The binder covers a surface of a Streptomyces polyketide cyclase made up of an exposed strand edge rich in arginine and lysine, a neighbouring hydrophobic loop and one face of a helix. All structures and binding effects described here are computed, and none has been measured.

The target sequence is MFTSRRKEHNAIAADTRIERPPSEVFAFCADLRNMPRYSGDVIAVDLVRSGVYRWVVQGPGGVRIRWTVKVTERHENTLMRYETAPFPGIRATWEFRFAPGGNPDETEVREVMSAPLGRASRAVLASMGKFPAEEVLANLRRLKQVMETGQVTDRSYAVAGRNFA

The starting design, an 88-residue minibinder, is GRRLDITLTRNDDGNLIIRIREIGDDDPDGWIEIEIDDDDDDDDEYEFLERLIDRVQRFRERSDADPAGSVIAQILLAILFARILRRR

Folding the sequences together gives this model.
């Protein structure tokens, strides 16, 4: 029954191993304008000013949603944090950590995404075909694909008709 | 909860633009824009939106631990309202 894991459930964690050096993986991920190359629903990212980005998210039925994402912390080759602004009630945060794998040409990437989503919010997201935990995993798999091969073939949990640039 | 300032306009392509900002937030970048290509006037879409709104409102009434639910409900209502206005 229950557990303390429910308190950790507001955070979604996933990891992958990418056969590229940490400096290369970090540089790719830290430039949020690369997200459309692997994200299932972020189709464009514009730089507004240093550390401030405007995301275009594809929704169902031809709906596009634009919002601002701001970098809150950056440690070269090891850590990147960013968050949505504004709407503190639905503020999402991301943390990416980068570490060497078993050799200098490998990187262990860990993503932690957090949002204060209750039962109603998750039910609405599910009705719209949005599954945050599965989407985080799928995005990491696509990140690995694009960095290792230059191509993305995994379309799982991406919006219908998603075309990876 | 949170109070939202919601405006509706149309761009040059005829698409509906909904801009949403939290009242009292002084962040100049703190707004959401929803663009809807509203050439599809499908009754199933309206029915879907209504079911989502009802679900969010029912869960909000039963759970105080969903701070995002109030904001989501307001956004869904704005989208539904914008679609109704599209029908003239």
């Amino acid at each position: 029954m229950f557990t303390s894991r429910r308190k950790e459930h507001n955070a979604i964690a996933a990891d992958t191993r990418i056969e590229r050096p940490p400096s290369e993986v970090f540089a790719f991920c830290a430039d949020l304008r690369n997200m459309p190359r692997y994200s299932g629903d972020v189709i464009a990212v514009d730089l507004v000013r240093s550390g401030v980005y405007r995301w275009v998210v594809q929704g169902p039925g031809g709906v596009r949603i634009r919002w601002t994402v701001k970098v809150t912390e950056r440690h070269e080759n090891t850590l990147m944090r960013y968050e949505t602004a504004p709407f503190p009630g639905i503020r999402a945060t991301w943390e990416f950590r980068f570490a060497p794998g078993g050799n200098p040409d490998e990187t262990e990437v860990r993503e932690v995404m957090s949002a204060p989503l209750g039962r109603a919010s998750r039910a609405v997201l599910a009705s719209m075909g949005k599954f945050p935990a599965e989407e985080v995993l799928a995005n990491l798999r696509r990140l690995k694909q694009v960095m290792e091969t230059g191509q993305v073939t995994d379309r799982s949990y991406a919006v219908a008709g998603r075309n990876f640039a | 909860g949170r109070r939202l300032d919601i405006t509706l306009t149309r761009n040059d392509d005829g698409n509906l633009i909904i801009r949403i900002r939290e009242i009292g937030d002084d962040d100049p970048d703190g707004w959401i824009e929803i663009e809807i290509d509203d050439d599809d006037d499908d009754d199933d879409e309206y029915e879907f939106l209504e079911r989502l709104i009802d679900r969010v409102q029912r869960f909000r009434e039963r759970s105080d631990a969903d701070p995002a639910g109030s904001v989501i409900a307001q956004i869904l209502l704005a989208i539904l309202f914008a679609r109704i206005l599209r029908r003239r």

At the start, the binder's third strand pairs with the backbone of target Arg64 and Arg66, and an acidic binder loop meets target Arg49 and Lys70. Binder Leu4, Ile20 and Ile32 gather around target Phe87, while the binder's helices rest against the target helix. Each step makes replacements in the best design so far.

The first step makes Trp31Ile and Ala68Gly. Binder Trp31, in a loop, lies against target Arg54 and hydrogen-bonds to it through its own backbone, while Ala68, opening the binder's second helix, grazes target Gly89 and Ile90. Predicted binding is stronger, and both replacements are carried forward. Ile31 keeps the hydrogen bond, Gly68 makes a backbone hydrogen bond with target Pro88, and binder Glu33 moves its salt bridge from target Arg66 to Arg54. Losing the methyl group may let the helix approach the target loop, though either replacement could be responsible.

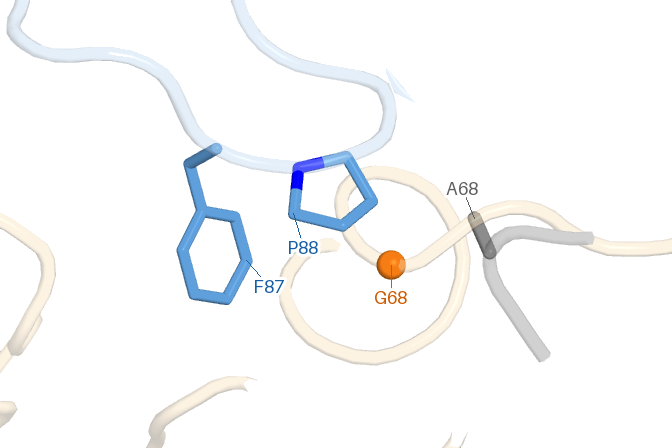
Ala68Gly beside target Phe87 and Pro88 in the new pose, with the old side chain gray, the new residue orange and target residues blue. These views use one predicted model apiece and draw its polar contacts as dashes; only those that persist from model to model count as bonds in the text.

Next come Leu76Asp and Leu77Ile in the second helix, where the leucines together cover target Ile65, Ala123 and Val124. This variant is predicted to bind more weakly. It docks differently, with Asp76 only brushing target Pro116 and Ser121, and Ile77 target Ile90. A carboxylate is probably costly to bury on this nonpolar patch.

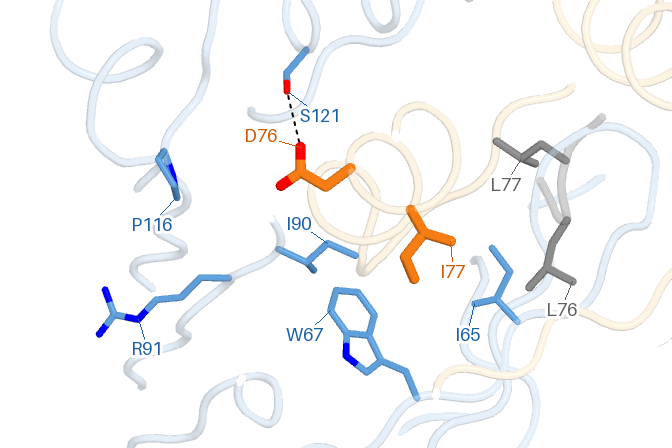
Leu76Asp and Leu77Ile in the new pose, near target Ile65, Ile90, Pro116 and Ser121.

The third step combines Glu33Phe, Ile34Ala, Asp37Glu and Ile72Val. Glu33 and Asp37 form salt bridges with target Arg54 and Arg64 respectively, while the isoleucines lightly touch the target's strand and loop. Predicted binding is far weaker, and no reliable arrangement of the complex emerges. Removing a charge and trimming two hydrophobic side chains may undermine both the paired strand and its support.

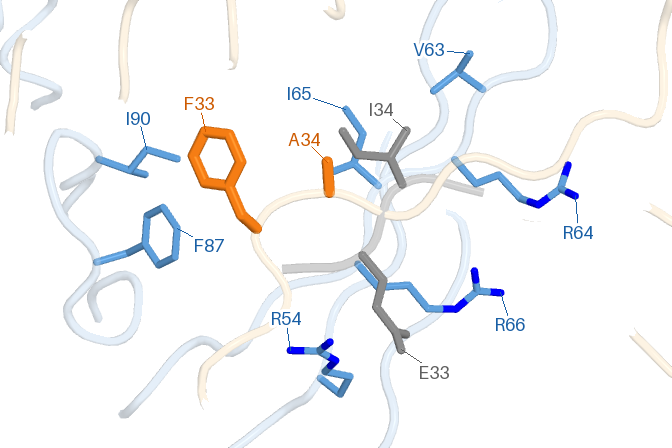
Glu33Phe and Ile34Ala, laid onto the earlier pose, with target Arg54, Val63 and Arg66.

Leu4Ile, Ile32Leu, Glu35Lys and Arg87Gly follow. Leu4 and Ile32 press on target Phe87, Glu35 forms salt bridges with target Arg64 and Arg66, and the binder's Arg87 has no lasting contact. The result is much weaker predicted binding, with no dependable placement. A lysine facing two arginines suggests repulsion, although the other replacements may contribute.

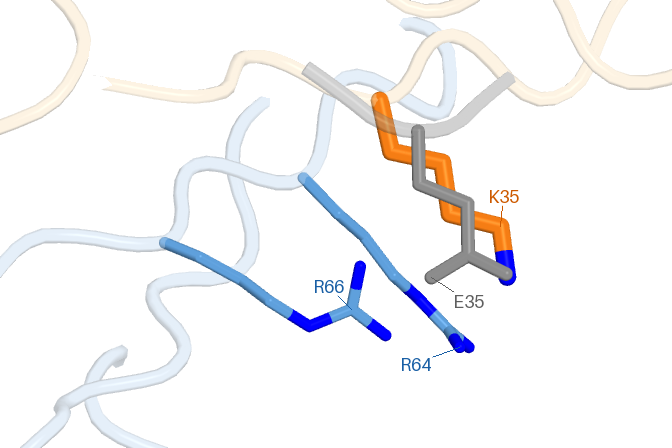
Glu35Lys with target Arg64 and Arg66.

The fifth step puts Gly69Pro and Ser70Ile near the start of the second helix. Gly69 skims target Pro88, Gly89 and Ile90, and Ser70 makes no consistent contact. Predicted binding is essentially unchanged, so neither is kept. Pro69 settles against target Gly89 and Ile90 and Ile70 stays unengaged, while binder Ile32 loses target Trp67. The gains and the loss may cancel.

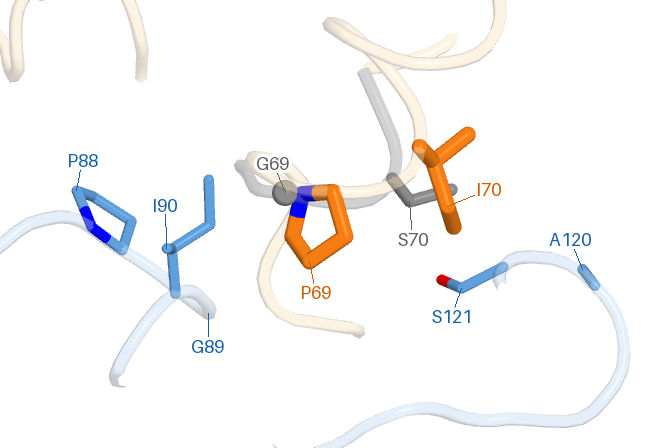
Gly69Pro and Ser70Ile near target Pro88, Gly89 and Ile90.

Then come Ile34Gly, Ser70Asp, Leu77Gln and Arg83Tyr. Ile34 grazes target Val63, Ser70 is free, Leu77 rests on target Ala123 and Val124, and Arg83 hydrogen-bonds to the backbone of target Gly61. The variant is predicted to bind far more weakly and cannot be placed with confidence. Glycine may loosen the strand, and glutamine brings a polar amide to a nonpolar helix face.

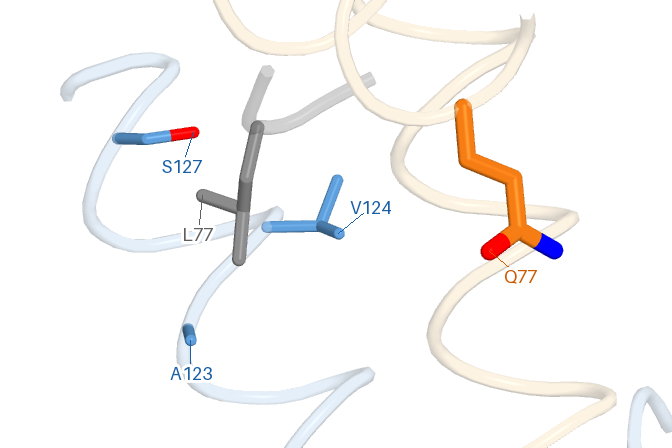
Leu77Gln, laid onto the earlier pose, with target Ala123, Val124 and Ser127.

The seventh step makes Glu22Ala, Glu35Pro, Gly69Ala and Leu80His. Glu22 and, more lightly, Gly69 touch target Pro88, Glu35 pairs with the backbone of target Arg64, and Leu80 sits on target Pro60. Predicted binding is much weaker, leaving no trustworthy model of the complex. Proline is a plausible cause, since it lacks the amide hydrogen used in strand pairing.

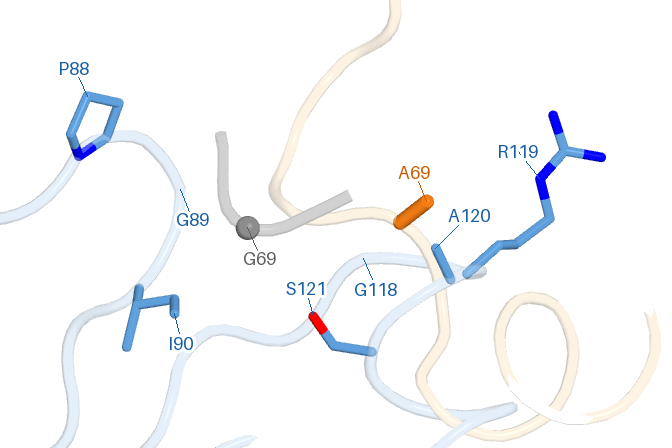
Gly69Ala, laid onto the earlier pose, near target Pro88, Gly89 and Ser121.

Arg2Val, Ile20Val, Ile72Leu and Leu80Ser are tried together. Arg2 lies on target Pro88, Ile20 on target Phe87 and Leu80 on target Pro60, while Ile72 just reaches target Phe87 and Ile90. Predicted binding stays about level, and the best design so far stands. The binder shifts: Val2 and Ser80 lose contact and Val20 loosens, but Leu72 meets target Ser121 and Leu125, and binder Ile34 meets target Ile65. The new packing seems to compensate for the old.

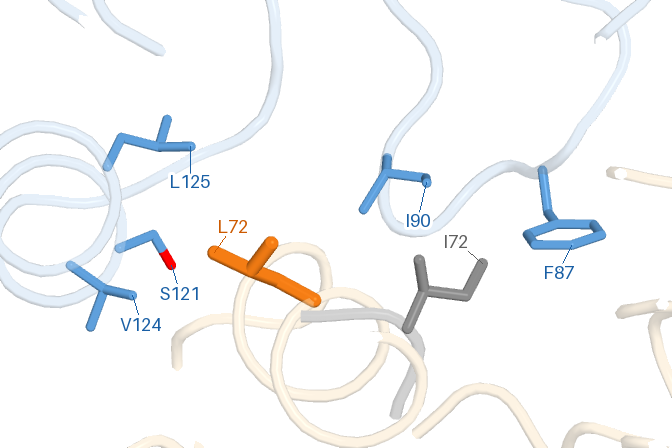
Ile72Leu among target Phe87, Ile90, Ser121 and Leu125.

The ninth step brings Leu4Ile, Ile20Val, Asp27Glu and Arg83Leu. Leu4 and Ile20, on the first two strands, flank target Phe87, Asp27 pairs with target Lys70, and Arg83 bonds to target Gly61. Here predicted binding is weaker. Val20 and Glu27 keep their partners in a shifted pose, but Ile4 and Leu83 have none. Those losses probably outweigh the fresh contacts along the second helix.

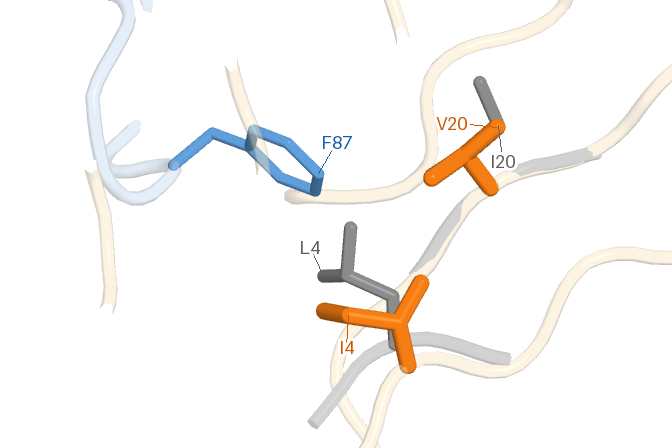
Leu4Ile and Ile20Val around target Phe87.

Glu22Arg and Ile34Ser alter two strand residues, the first lying against target Pro88 and the second just touching target Val63 and Arg64. The pair is predicted to bind far more weakly, with no well-defined docking. Such modest contacts hardly explain so large an effect. Ile34 may support the binder's own fold, or an added arginine may be unwelcome near this basic surface.

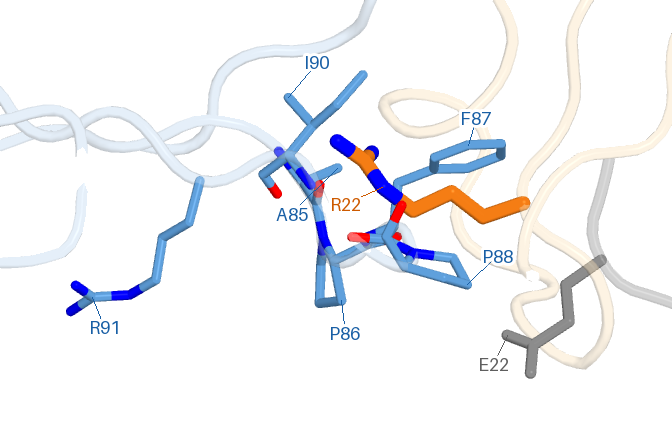
Glu22Arg, laid onto the earlier pose, near target Phe87, Pro88 and Arg91.

The eleventh step makes Leu4Phe, Ile32Ala, Ile36Val and Ser70Ile. Leu4 contacts target Phe87, Ile32 spans target Trp67 and Phe87, Ile36 brushes target Val63, and Ser70 has no partner. Weaker binding is predicted. Phe4 moves to target Pro88, which binder Arg2 leaves, and Ala32 reaches only target Phe87, while Val36 and Ile70 add little. Thinner packing around the target's aromatic rings is a likely cost.

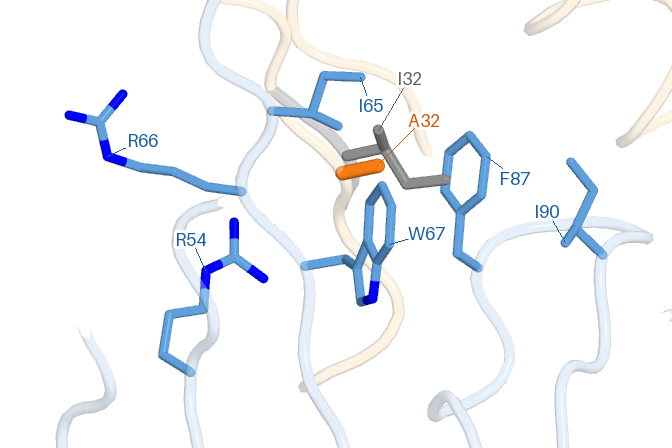
Ile32Ala with target Trp67, Phe87 and Ile90.

Ile32Thr, Glu35Asp, Leu77Val and Arg83Tyr come next. In that order, the old residues engage target Trp67 and Phe87, Arg64 and Arg66, Ala123 and Val124, and Gly61. Predicted binding is far weaker. All four new residues still touch the target in a shifted pose, but Val77 loses target Ala123, Tyr83 trades the hydrogen bond for packing on target Val63, and the salt bridges to target Arg54 and Arg64 disappear. Lost charge pairing and a hydroxyl in the aromatic patch could both matter.

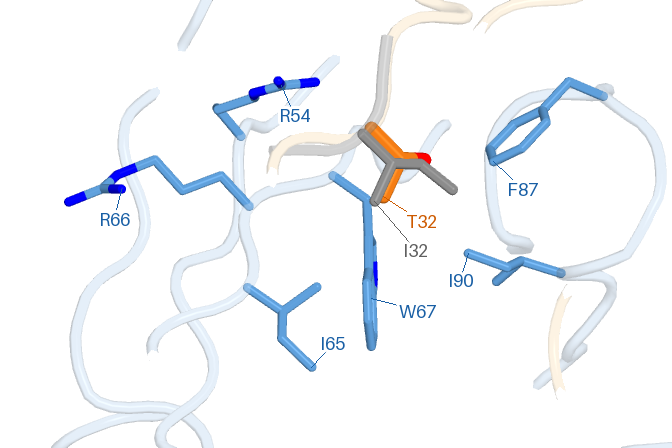
Ile32Thr beside target Trp67, Phe87 and Ile90.

The thirteenth step combines Glu22Ile, Glu35Asp, Gly68Ala and Ala73Leu. Glu22 and Gly68 meet target Pro88, Glu35 holds target Arg64 and Arg66, and Ala73 fits against target Ala120. This design is predicted to bind much more weakly, and its position on the target is unresolved. Binder Ala68 and Asp35 have each appeared in a defined complex, so suspicion leans toward the loss of Glu22 or crowding by Leu73.

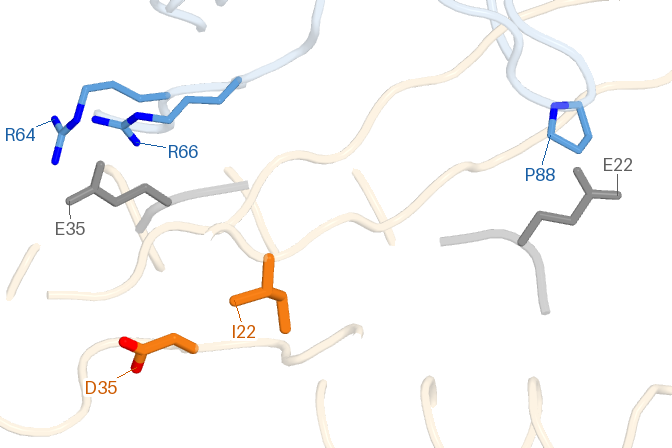
Glu35Asp and Glu22Ile, laid onto the earlier pose, with target Arg64, Arg66 and Pro88.

Asn15His, Gly68Arg, Ser70Thr and Ile79Ala follow. Gly68 has its backbone bond with target Pro88, Asn15 and Ile79 graze target Arg64 and Val63 respectively, and Ser70 is unengaged. Predicted binding is weaker. The binder moves, Thr70 finds target Pro88 and Gly89, and the other three new residues lack steady contacts. Arginine may not allow the close approach that glycine does, and salt bridges to target Arg54 and Arg64 are also lost.

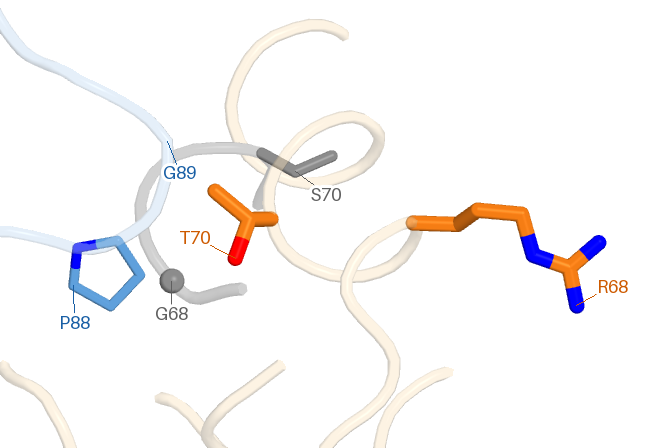
Gly68Arg and Ser70Thr in the new pose, beside target Pro88 and Gly89.

The fifteenth step makes Arg2Tyr, Glu35Tyr, Pro67Thr and Ala82Phe. Arg2 and, faintly, Pro67 touch target Pro88, Glu35 bridges target Arg64 and Arg66, and Ala82 has no regular contact. The variant is predicted to bind more tightly and becomes the best design so far. Tyr2 stays on target Pro88, and Tyr35 keeps the backbone pairing, lies against both arginines and hydrogen-bonds to target Arg66. Thr67 and Phe82 make no steady contact. Aromatic rings pack well against proline and arginine, so the tyrosines are the likelier contributors, though neither is tested alone.

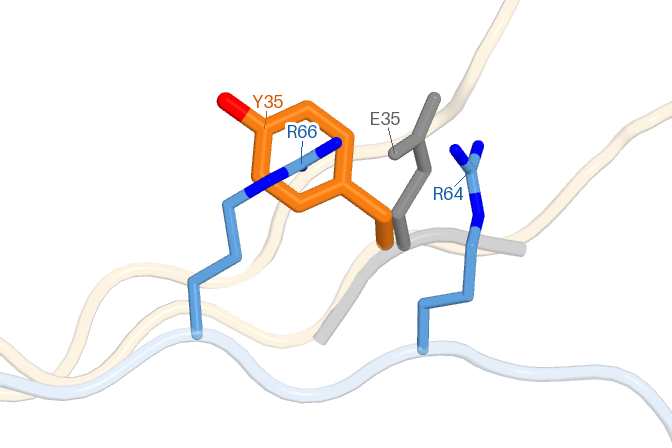
Glu35Tyr with target Arg64 and Arg66.

Arg51Pro and Asp66Pro change the binder's first helix and the loop after it, where neither old residue now holds the target. Predicted binding is weaker, and they are dropped. The prolines make no lasting contact either, but the binder shifts, losing its Gly68 bond with target Pro88 and its strand's packing on target Val63. The effect looks indirect, perhaps through a distorted helix or stiffened loop.

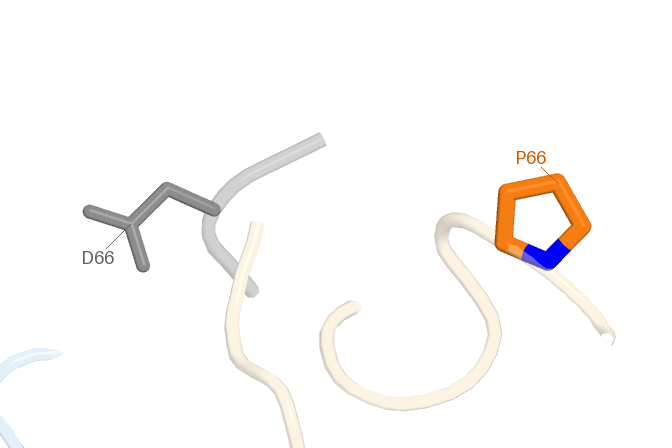
Asp66Pro in the new pose, with no target residue close enough to be drawn.

The best design overall comes from the fifteenth step and is predicted to bind more tightly than the start. It carries Arg2Tyr, Trp31Ile, Glu35Tyr, Pro67Thr, Ala68Gly and Ala82Phe.

Its sequence is GYRLDITLTRNDDGNLIIRIREIGDDDPDGIIEIYIDDDDDDDDEYEFLERLIDRVQRFRERSDADTGGSVIAQILLAILFFRILRRR

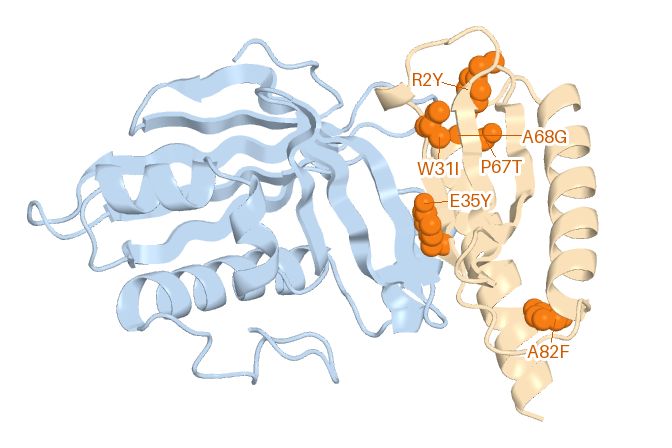
The whole final complex, target pale blue and binder pale orange, with side chains that differ from the start as orange spheres.

The predictions favor a binder whose positions 33 and 35 pair with the backbone of target Arg66 and Arg64, with acids at binder positions 27, 29, 33 and 37 answering the surrounding positive charge. Position 35 need not be acidic, since tyrosine serves in the best design. Around target Phe87 they favor the aliphatic bulk of binder Leu4, Ile20 and Ile32, and at target Pro88 they favor binder Tyr2, Glu22 and a glycine at 68. The second helix is best served by a small Ala73, nonpolar leucines at 76 and 77, and Arg83 reaching the target backbone.

Because replacements always come in groups, these assignments remain inferences. Still, every variant that replaces binder Glu22 or shrinks Ile34 is predicted to bind far more weakly, as is every one with lysine, proline or aspartate at 35. The predictions also argue against polar side chains at binder positions 32, 76 and 77, and against prolines that interrupt a helix or the paired strand.